The target is a nucleotidyltransferase domain-containing protein from the Terrabacteria group.

Target sequence: MIIDETVVAAVSPHPAVERIELVGSRAEGRATRWSDWDFGVRARDFPAIAEALPGLLAPLEALVEQWDRLSEHQCWMLILRGPVKVDLIFAEEPHEKEPPWEPGPDTLGGIDDHFWDWMLWLRSKEAGGKDDVVAAELEKLSGHLLAPLGVEAPPASIAEGVSAYRKARDRAEQRFGVRVSRELESAVAPAL

Starting minibinder sequence: MTKKYYNEDGNLIAEATRSDDGRLKGAKIYYENDPKALELYELQQTDPKRQVKELFRFLKALD

Predicted complex (target, then binder):
């Protein structure tokens, strides 16, 4: 699959889309194999394209699709097999950061989706030599996701973050009587 | 570079923007004046995987 052409072909013909373009490290010729596929999207009608995106992006066969809770602008995030992270960034559509997760039987699935997306993103930054970004982001991960699950200390590494999350998730599953699918973890964790 | 495509009646039915190395960077379909373009537009709603494949075939046939 040629990711950039597939995303463009799926999205650009939609009447609610004015423009889509590859941006970020892959557009600038400095990408690693861990780099995200980032696309800037300008919407004519954001509510319309936001509703359509899951259907339109079906050709990617994503493991997960979600809106970024913590970005300043609306960003549709996907994880593909590989694993590969794809982001559609709507820079003209403002977004207010959401509060930390509140664990419960209805939120553990979303927490899991967000956790593995965040880990894959951190791996990309680590591979790019951005260790200060990784350290700062592990603090944010702790406040927004791990501390709500009962993990008291920020992890010092991606590996520590994964270990702490898996334990906390197992405890939360038992507490709430639900089970989060391991499909996303199985696809992402080996690449970290 | 954007290339415009017209049907036999002279109506604009598609635009494709490509990079210098030929990679697709954007496509628009103008479905009001061409039955094949309308079919392609309707696939977005009913079969997006097929729509992507058919878009590439559509543009190639117009080249």
């Amino acid at each position: 699959m040629i990711i950039d052409e597939t995303v463009v072909a799926a999205v650009s013909p939609h009447p609610a889309v004015e423009r889509i373009e590859l941006v970020g490290s892959r557009a600038e010729g400095r990408a690693t194999r861990w780099s995200d596929w980032d696309f800037g999207v300008r919407a004519r009608d954001f509510p319309a394209i936001a509703e359509a995106l899951p259907g339109l992006l079906a050709p990617l066969e994503a493991l997960v699709e979600q809106w970024d809770r913590l970005s300043e602008h609306q960003c549709w995030m996907l994880i593909l097999r590989g694993p590969v992270k794809v982001d559609l960034i709507f820079a003209e559509e403002p977004h207010e950061k959401e509060p930390p997760w509140e664990p419960g039987p209805d939120t553990l699935g979303g927490i899991d989706d967000h956790f593995w997306d965040w880990m894959l993103w951190l791996r990309s930054k680590e591979a790019g030599g951005k260790d200060d970004v990784v350290a700062a982001e592990l603090e944010k991960l702790s406040g927004h996701l791990l501390a709500p699950l009962g993990v008291e200390a920020p992890p010092a590494s991606i590996a520590e973050g994964v270990s702490a999350y898996r334990k906390a998730r197992d405890r939360a599953e038992q507490r709430f009587g639900v089970r989060v699918s391991r499909e996303l973890e199985s696809a992402v964790a080996p690449a970290l | 570079m954007t290339k415009k495509y017209y049907n036999e009646d002279g109506n604009l039915i598609a635009e494709a923007t490509r990079s210098d190395d030929g990679r697709l960077k954007g496509a628009k379909i103008y479905y009001e004046n061409d039955p094949k373009a309308l079919e392609l537009y309707e696939l977005q709603q009913t079969d997006p995987k097929r729509q992507v494949k058919e878009l590439f075939r559509f543009l190639k046939a117009l080249d």

Every structure and every effect on binding described here was computed rather than measured in an experiment.

## Candidate 1: G26F+Q44S+K49A

Binder G26, in the third strand, grazed target V8 and S12. Q44, in the first helix, rested against target L56, and K49, in the second helix, touched target A58 and P59 and formed a salt bridge with E61.

For the binder carrying G26F+Q44S+K49A, the predicted association with the target was strongly disfavored relative to the parent sequence, the best design so far. No reliable binding arrangement emerged. A phenyl ring may not fit where glycine had no side chain, but the three effects could not be separated.

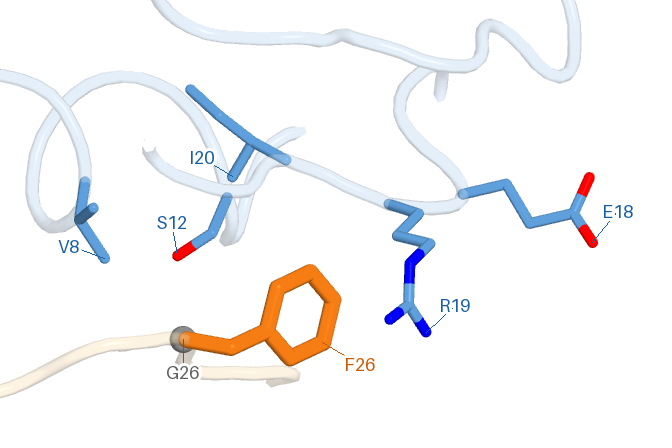
G26F is shown near target V8, S12 and I20, with the old residue in gray, the new side chain in orange and target residues in blue. Each close-up shows one of several predicted models, with close polar atoms joined by dashes; a bond that most other predictions lack is treated as absent in the text.

## Candidate 2: L24W+Q51M+V52Y

Binder L24, in a loop, lay against target E5, V8 and A9 and hydrogen-bonded to E5 through its backbone. In the second helix, Q51 brushed target A9, A10 and P13, while V52 sat against A9, A10 and P59.

This variant was annotated as sharply lowering predicted affinity. The complex could not be modelled with confidence. Two large aromatics may have crowded a surface of small helical residues.

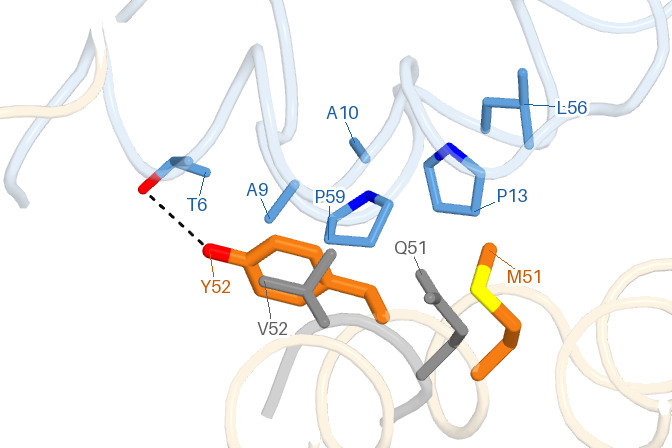
V52Y and Q51M are shown with target A9, A10, P13 and P59.

## Candidate 3: L24A+Y41S+K49E

Binder L24 covered target E5, V8 and A9, Y41 in the first helix leaned on target P15, and K49 paired with target E61.

Modelled binding went down steeply, and the binder's placement became uncertain. Alanine and serine offer less surface for nonpolar contact, and glutamate at 49 could repel E61. Any of these might have contributed.

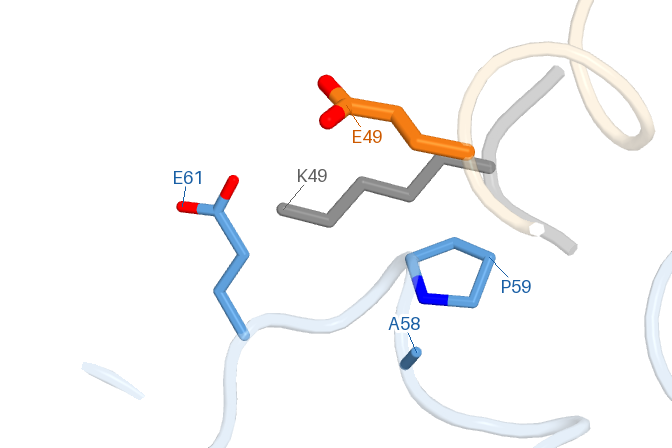
K49E, laid onto the parent's pose, is shown with target A58, P59 and E61.

## Candidate 4: K25E

Binder K25, in the third strand, made only glancing contact with target V8 and I20.

Applied to this binder, K25E was predicted to be highly detrimental to binding. No dependable pose was found. The lysine's faint contacts did not explain so large an effect, but the target's D4 lay nearby, and an acid may have been unwelcome beside it. Charge can matter even where side chains hardly meet.

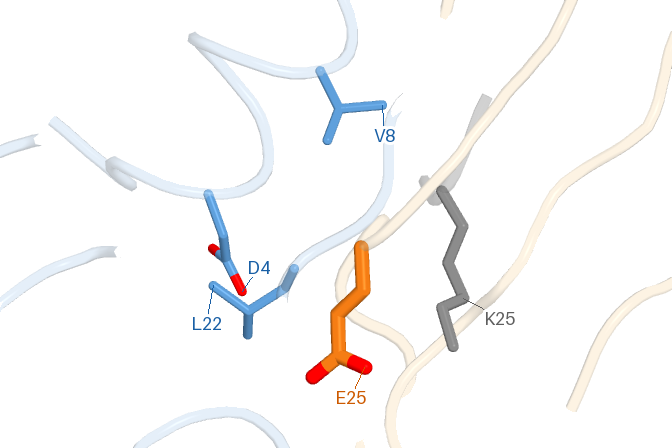
K25E is shown with target D4, V8 and L22.

## Candidate 5: K49A+Q51F+D63E

Binder K49 touched target A58 and P59 and held the salt bridge to E61. Q51 skimmed target A9, A10 and P13, and the C-terminal D63 had no persistent contact.

With these mutations made, binding was predicted to be much better, and this candidate became the parent sequence. A49 kept only the contact with target P59, F51 settled against target P13, and E63 stayed clear of the interface. Aromatic rings pair well with proline, so F51 was a plausible contributor, although no mutation was tested alone. The salt bridge to E61 was evidently dispensable in this combination.

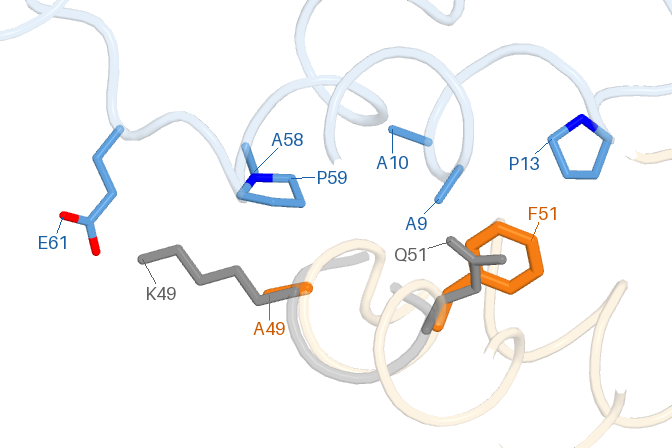
K49A and Q51F are shown with target A9, A10, P13, P59 and E61.

## Candidate 6: L24H

In the new parent sequence, binder L24 still lay against target V8 and A9, with its backbone bonded to E5.

For this binder, L24H severely hindered predicted binding, leaving no credible docked structure. Histidine can make the same backbone hydrogen bond, so the side chain was the likely cause. A flat, polar ring probably suited the valine and alanine less well than a branched hydrocarbon did.

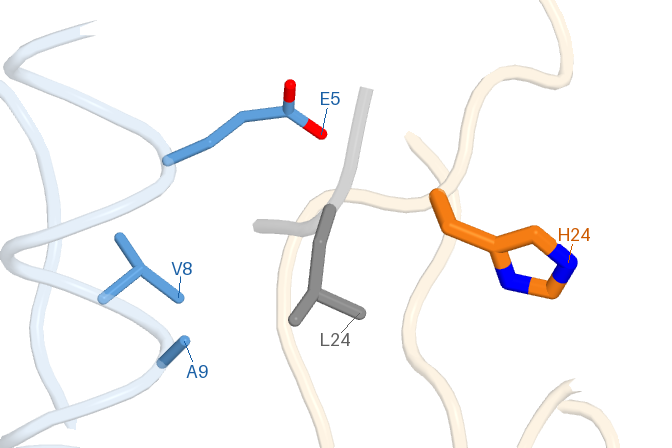
L24H, laid onto the parent's pose, is shown with target E5, V8 and A9.

## Candidate 7: R23Y+L24S+A27M

Binder R23, in the loop, formed a salt bridge with target D4 and touched E5. Its neighbor L24 covered target V8 and A9, and the backbone of A27, in the third strand, hydrogen-bonded to target S12.

The computed association of this triple mutant was far less favorable than that of the parent sequence. The binder adopted a different pose. Y23 lay across target V8, A9, S12 and P13, S24 hydrogen-bonded to target E21, and M27 touched E21 while bonding backbone to backbone with target L22. These new contacts apparently did not make up for the original ones.

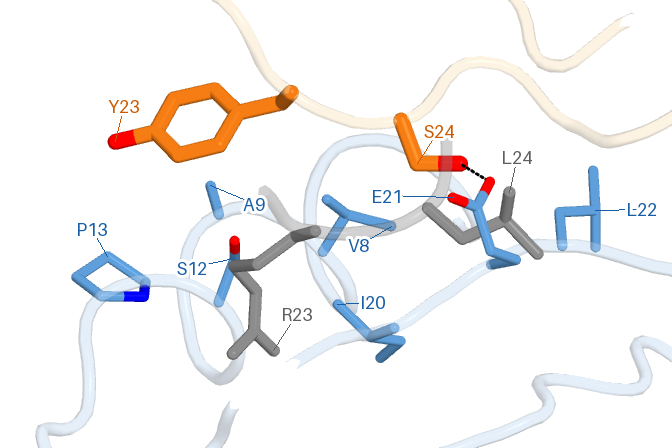
L24S and R23Y are shown with target V8, A9, S12, P13 and E21, with the old binder laid onto the new pose.

## Candidate 8: Q44F

Binder Q44 now rested against both H14 and L56 of the target.

Variant Q44F was annotated as strongly affinity-lowering in the prediction. F44 touched target H14, P15 and A48 but not L56. Binder R18 gained a salt bridge to target E5, and binder R23 and A27 gained contact with D4 and P13, respectively. Meanwhile, binder K25 lost the salt bridge it had made to D4 in the parent sequence, and V52 and L55 left target A9. The bulky ring may have shifted the whole binder, though the contacts alone did not explain the penalty.

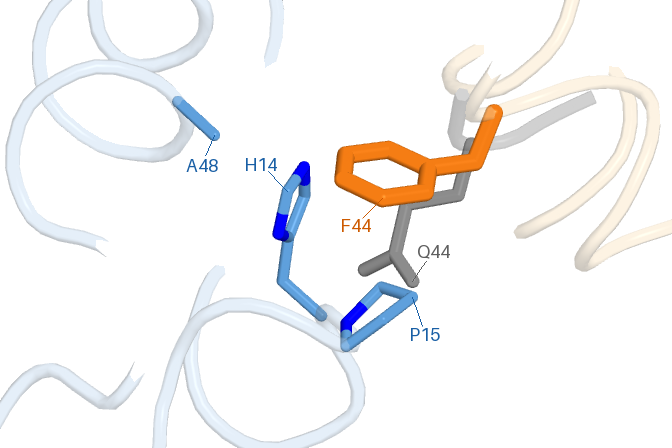
Q44F is shown with target H14, P15 and A48, with the old binder laid onto the new pose.

## Candidate 9: L24G+P48A+A49V

Binder L24 sat on target V8 and A9. Near the start of the second helix, P48 nestled against target G55, L56 and P59, and A49 touched P59.

Predicted binding fell a long way, and no pose could be trusted. Glycine removed the leucine's nonpolar surface, alanine gave up the proline's rigid ring, and valine added bulk beside P59. The share of each remained unknown.

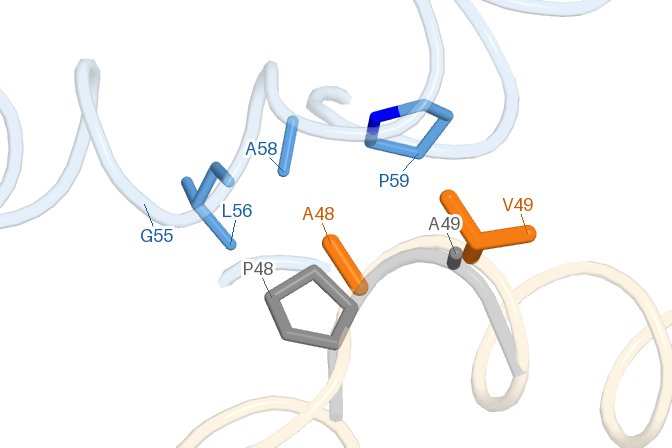
A49V and P48A, laid onto the parent's pose, are shown with target G55, L56, A58 and P59.

## Candidate 10: Q44N

This mutation shortened binder Q44, which touched target H14 and L56, by one methylene group.

Q44N was predicted to be very damaging to binding, and the model could not place the binder reliably. Asparagine holds its amide closer to the backbone and is less comfortable in a helix, either of which might have mattered. With no contacts to inspect, the cause stayed open.

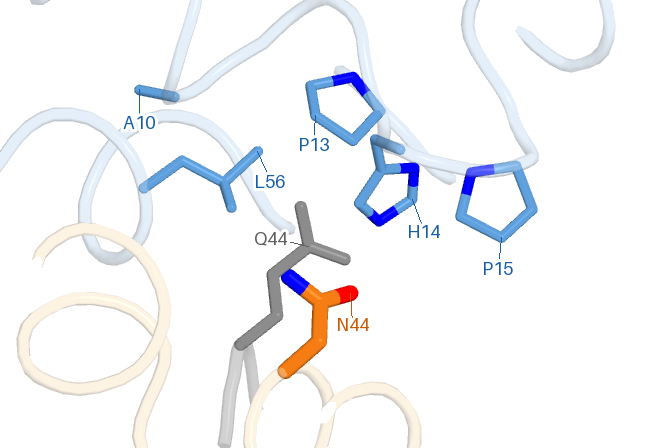
Q44N is shown with target P13, H14, P15 and L56.

## Candidate 11: A27E

Binder A27 met the target through a hydrogen bond from its own backbone to S12.

With A27E in place, binding was expected to be much poorer. No convincing complex formed. Glutamate retains the backbone groups, so its longer, charged side chain was probably hard to accommodate where the strand approached the target.

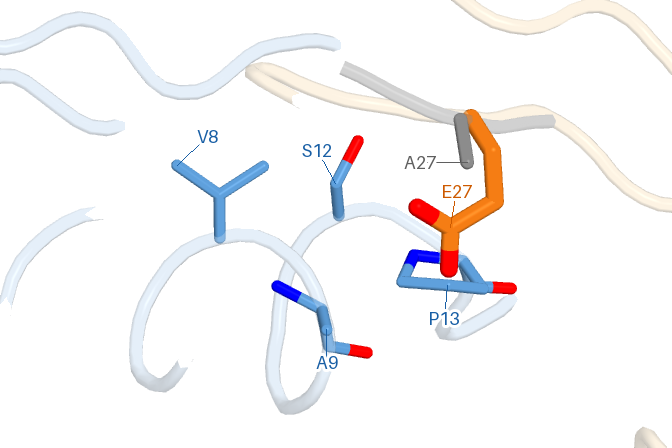
A27E, laid onto the parent's pose, is shown with target V8, A9, S12 and P13.

## Candidate 12: L24F+L55G+F56Q

All three binder residues touched target A9: L24 from the loop, where it also met V8 and E5, and L55 and F56 from the second helix.

Together, the mutations greatly hindered modelled binding and left the pose unresolved. They altered much of the hydrophobic cover over A9, and glycine may also have weakened the helix. The result could not show whether F24 alone would be tolerated.

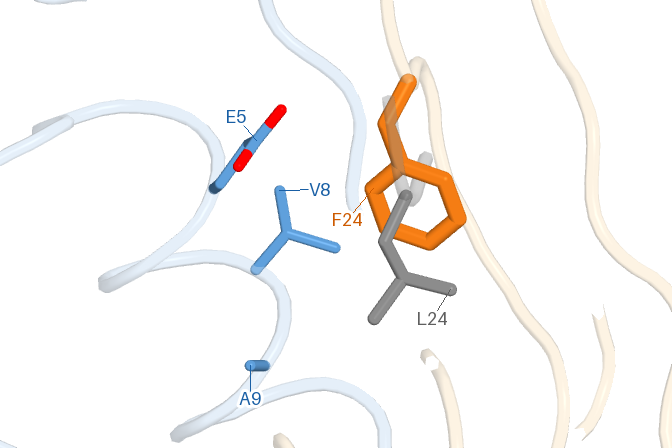
L24F is shown with target E5, V8 and A9.

## Candidate 13: K25D+A49R+L55Y

Binder K25 formed a salt bridge with target D4, A49 touched target P59, and L55 lay against target A9.

For the binder carrying these mutations, predicted association was heavily disfavored relative to the parent sequence. Its position on the target was undetermined. An acid at 25 could again have repelled D4, as suspected for K25E, but the larger side chains at 49 and 55 may also have interfered.

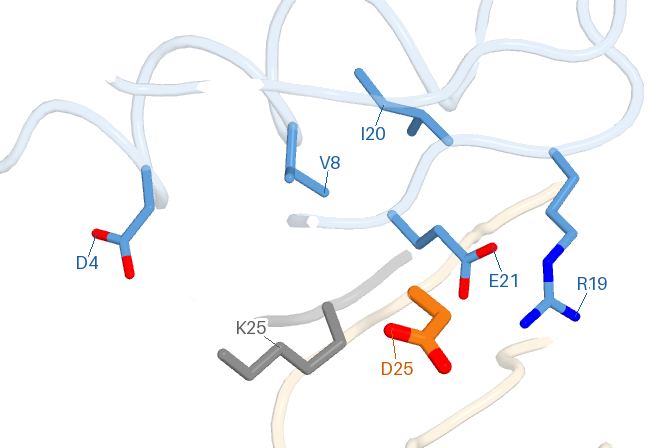
K25D is shown with target D4, V8, R19, I20 and E21.

## Candidate 14: R23N+P48V+A49Q

Binder R23 paired with target D4, P48 fitted against target G55, L56 and P59, and A49 adjoined P59.

This variant was annotated with a large drop in computed affinity, and it yielded no well-defined complex. Neutral asparagine cannot form the salt bridge, and the other two mutations reshaped the start of the second helix. Either region could have been responsible.

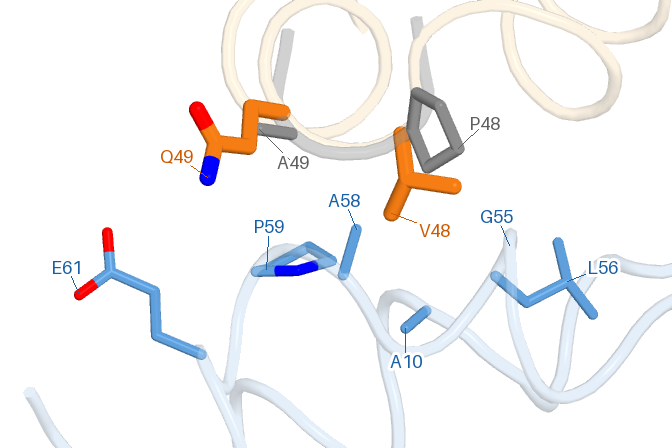
A49Q and P48V, laid onto the parent's pose, are shown with target G55, L56, P59 and E61.

## Candidate 15: Y41F

This mutation removed the hydroxyl from binder Y41, whose side chain rested on target P15.

Predicted binding stayed about where it was, and the parent sequence was retained. F41 made the same contact with P15, suggesting that the ring did the work and the hydroxyl added little.

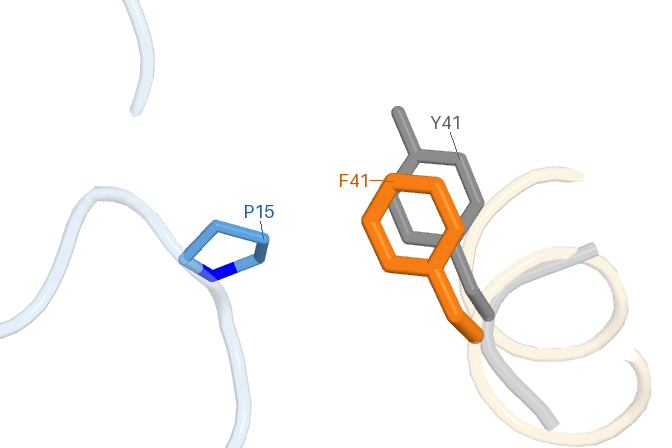
Y41F is shown with target P15.

## Candidate 16: Q44S

Binder Q44, lying against target H14 and L56, was replaced by serine, this time as a single mutation.

Applied to this binder, Q44S was predicted to be beneficial for binding, and it was carried forward. S44 touched target P15 and hydrogen-bonded to H14 through its backbone. Binder I29 gained contact with target P13, P48 with A52, and A49 with G55. Binder K28 no longer sat near the like-charged target R44, while K25 lost its bridge to D4 and F51 left P13.

Serine, smaller than glutamine, asparagine or phenylalanine, probably let the helix approach the target's loop more closely. Both Q44S and K49A had appeared in candidate 1, which casts suspicion on G26F there, although the backgrounds differed.

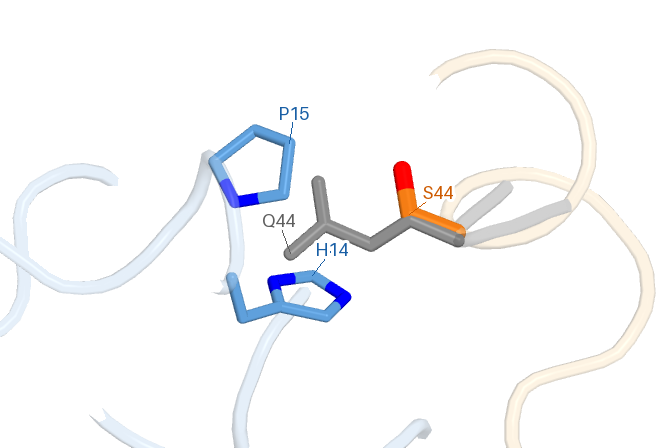
Q44S is shown with target H14 and P15, with the old binder laid onto the new pose.

## What the target wants from a binder

The best design overall carried Q44S+K49A+Q51F+D63E. It had a confidently modelled interface and was predicted to bind far better than the starting sequence.

Final sequence: MTKKYYNEDGNLIAEATRSDDGRLKGAKIYYENDPKALELYELSQTDPARFVKELFRFLKALE

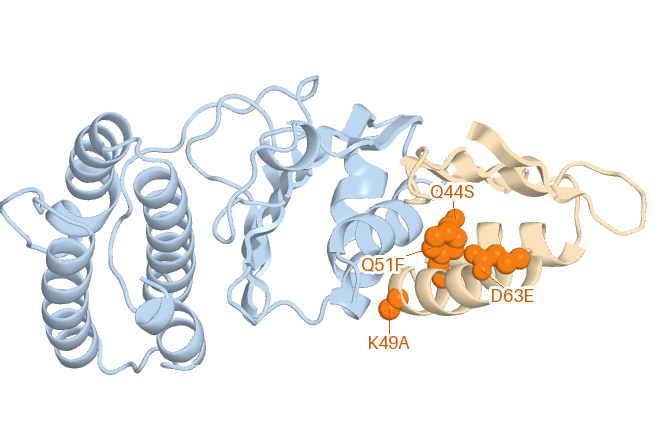
The whole final complex is shown with the target in pale blue, the binder in pale orange and the side chains that differ from the start as orange spheres.

Along the target's first helix, the predictions favored keeping binder R23 opposite D4, leucine at 24 over E5, V8 and A9, and alanine at 27, its backbone bonded to S12. At the target's P13 to P15 loop, they favored an aromatic ring at binder position 41 and a small serine at 44. Binder I29 added contact with P13, and Y31 touched P15 and hydrogen-bonded to the P13 backbone.

The binder's second helix supplied a nonpolar face. Compact P48 and A49 met the target around G55, F51 lay against H14 and L56, and V52, L55 and F56 together covered A9, A10, P13, L56 and P59. These positions were only changed in combinations, so their individual preferences were less certain.

Single mutations predicted to weaken binding argued against histidine at binder position 24, glutamate at 25 or 27, and phenylalanine or asparagine at 44, while bulk at 26 remained suspect. Overall, the predictions favored close nonpolar contact and backbone hydrogen bonds, with no added negative charge near the target's D4.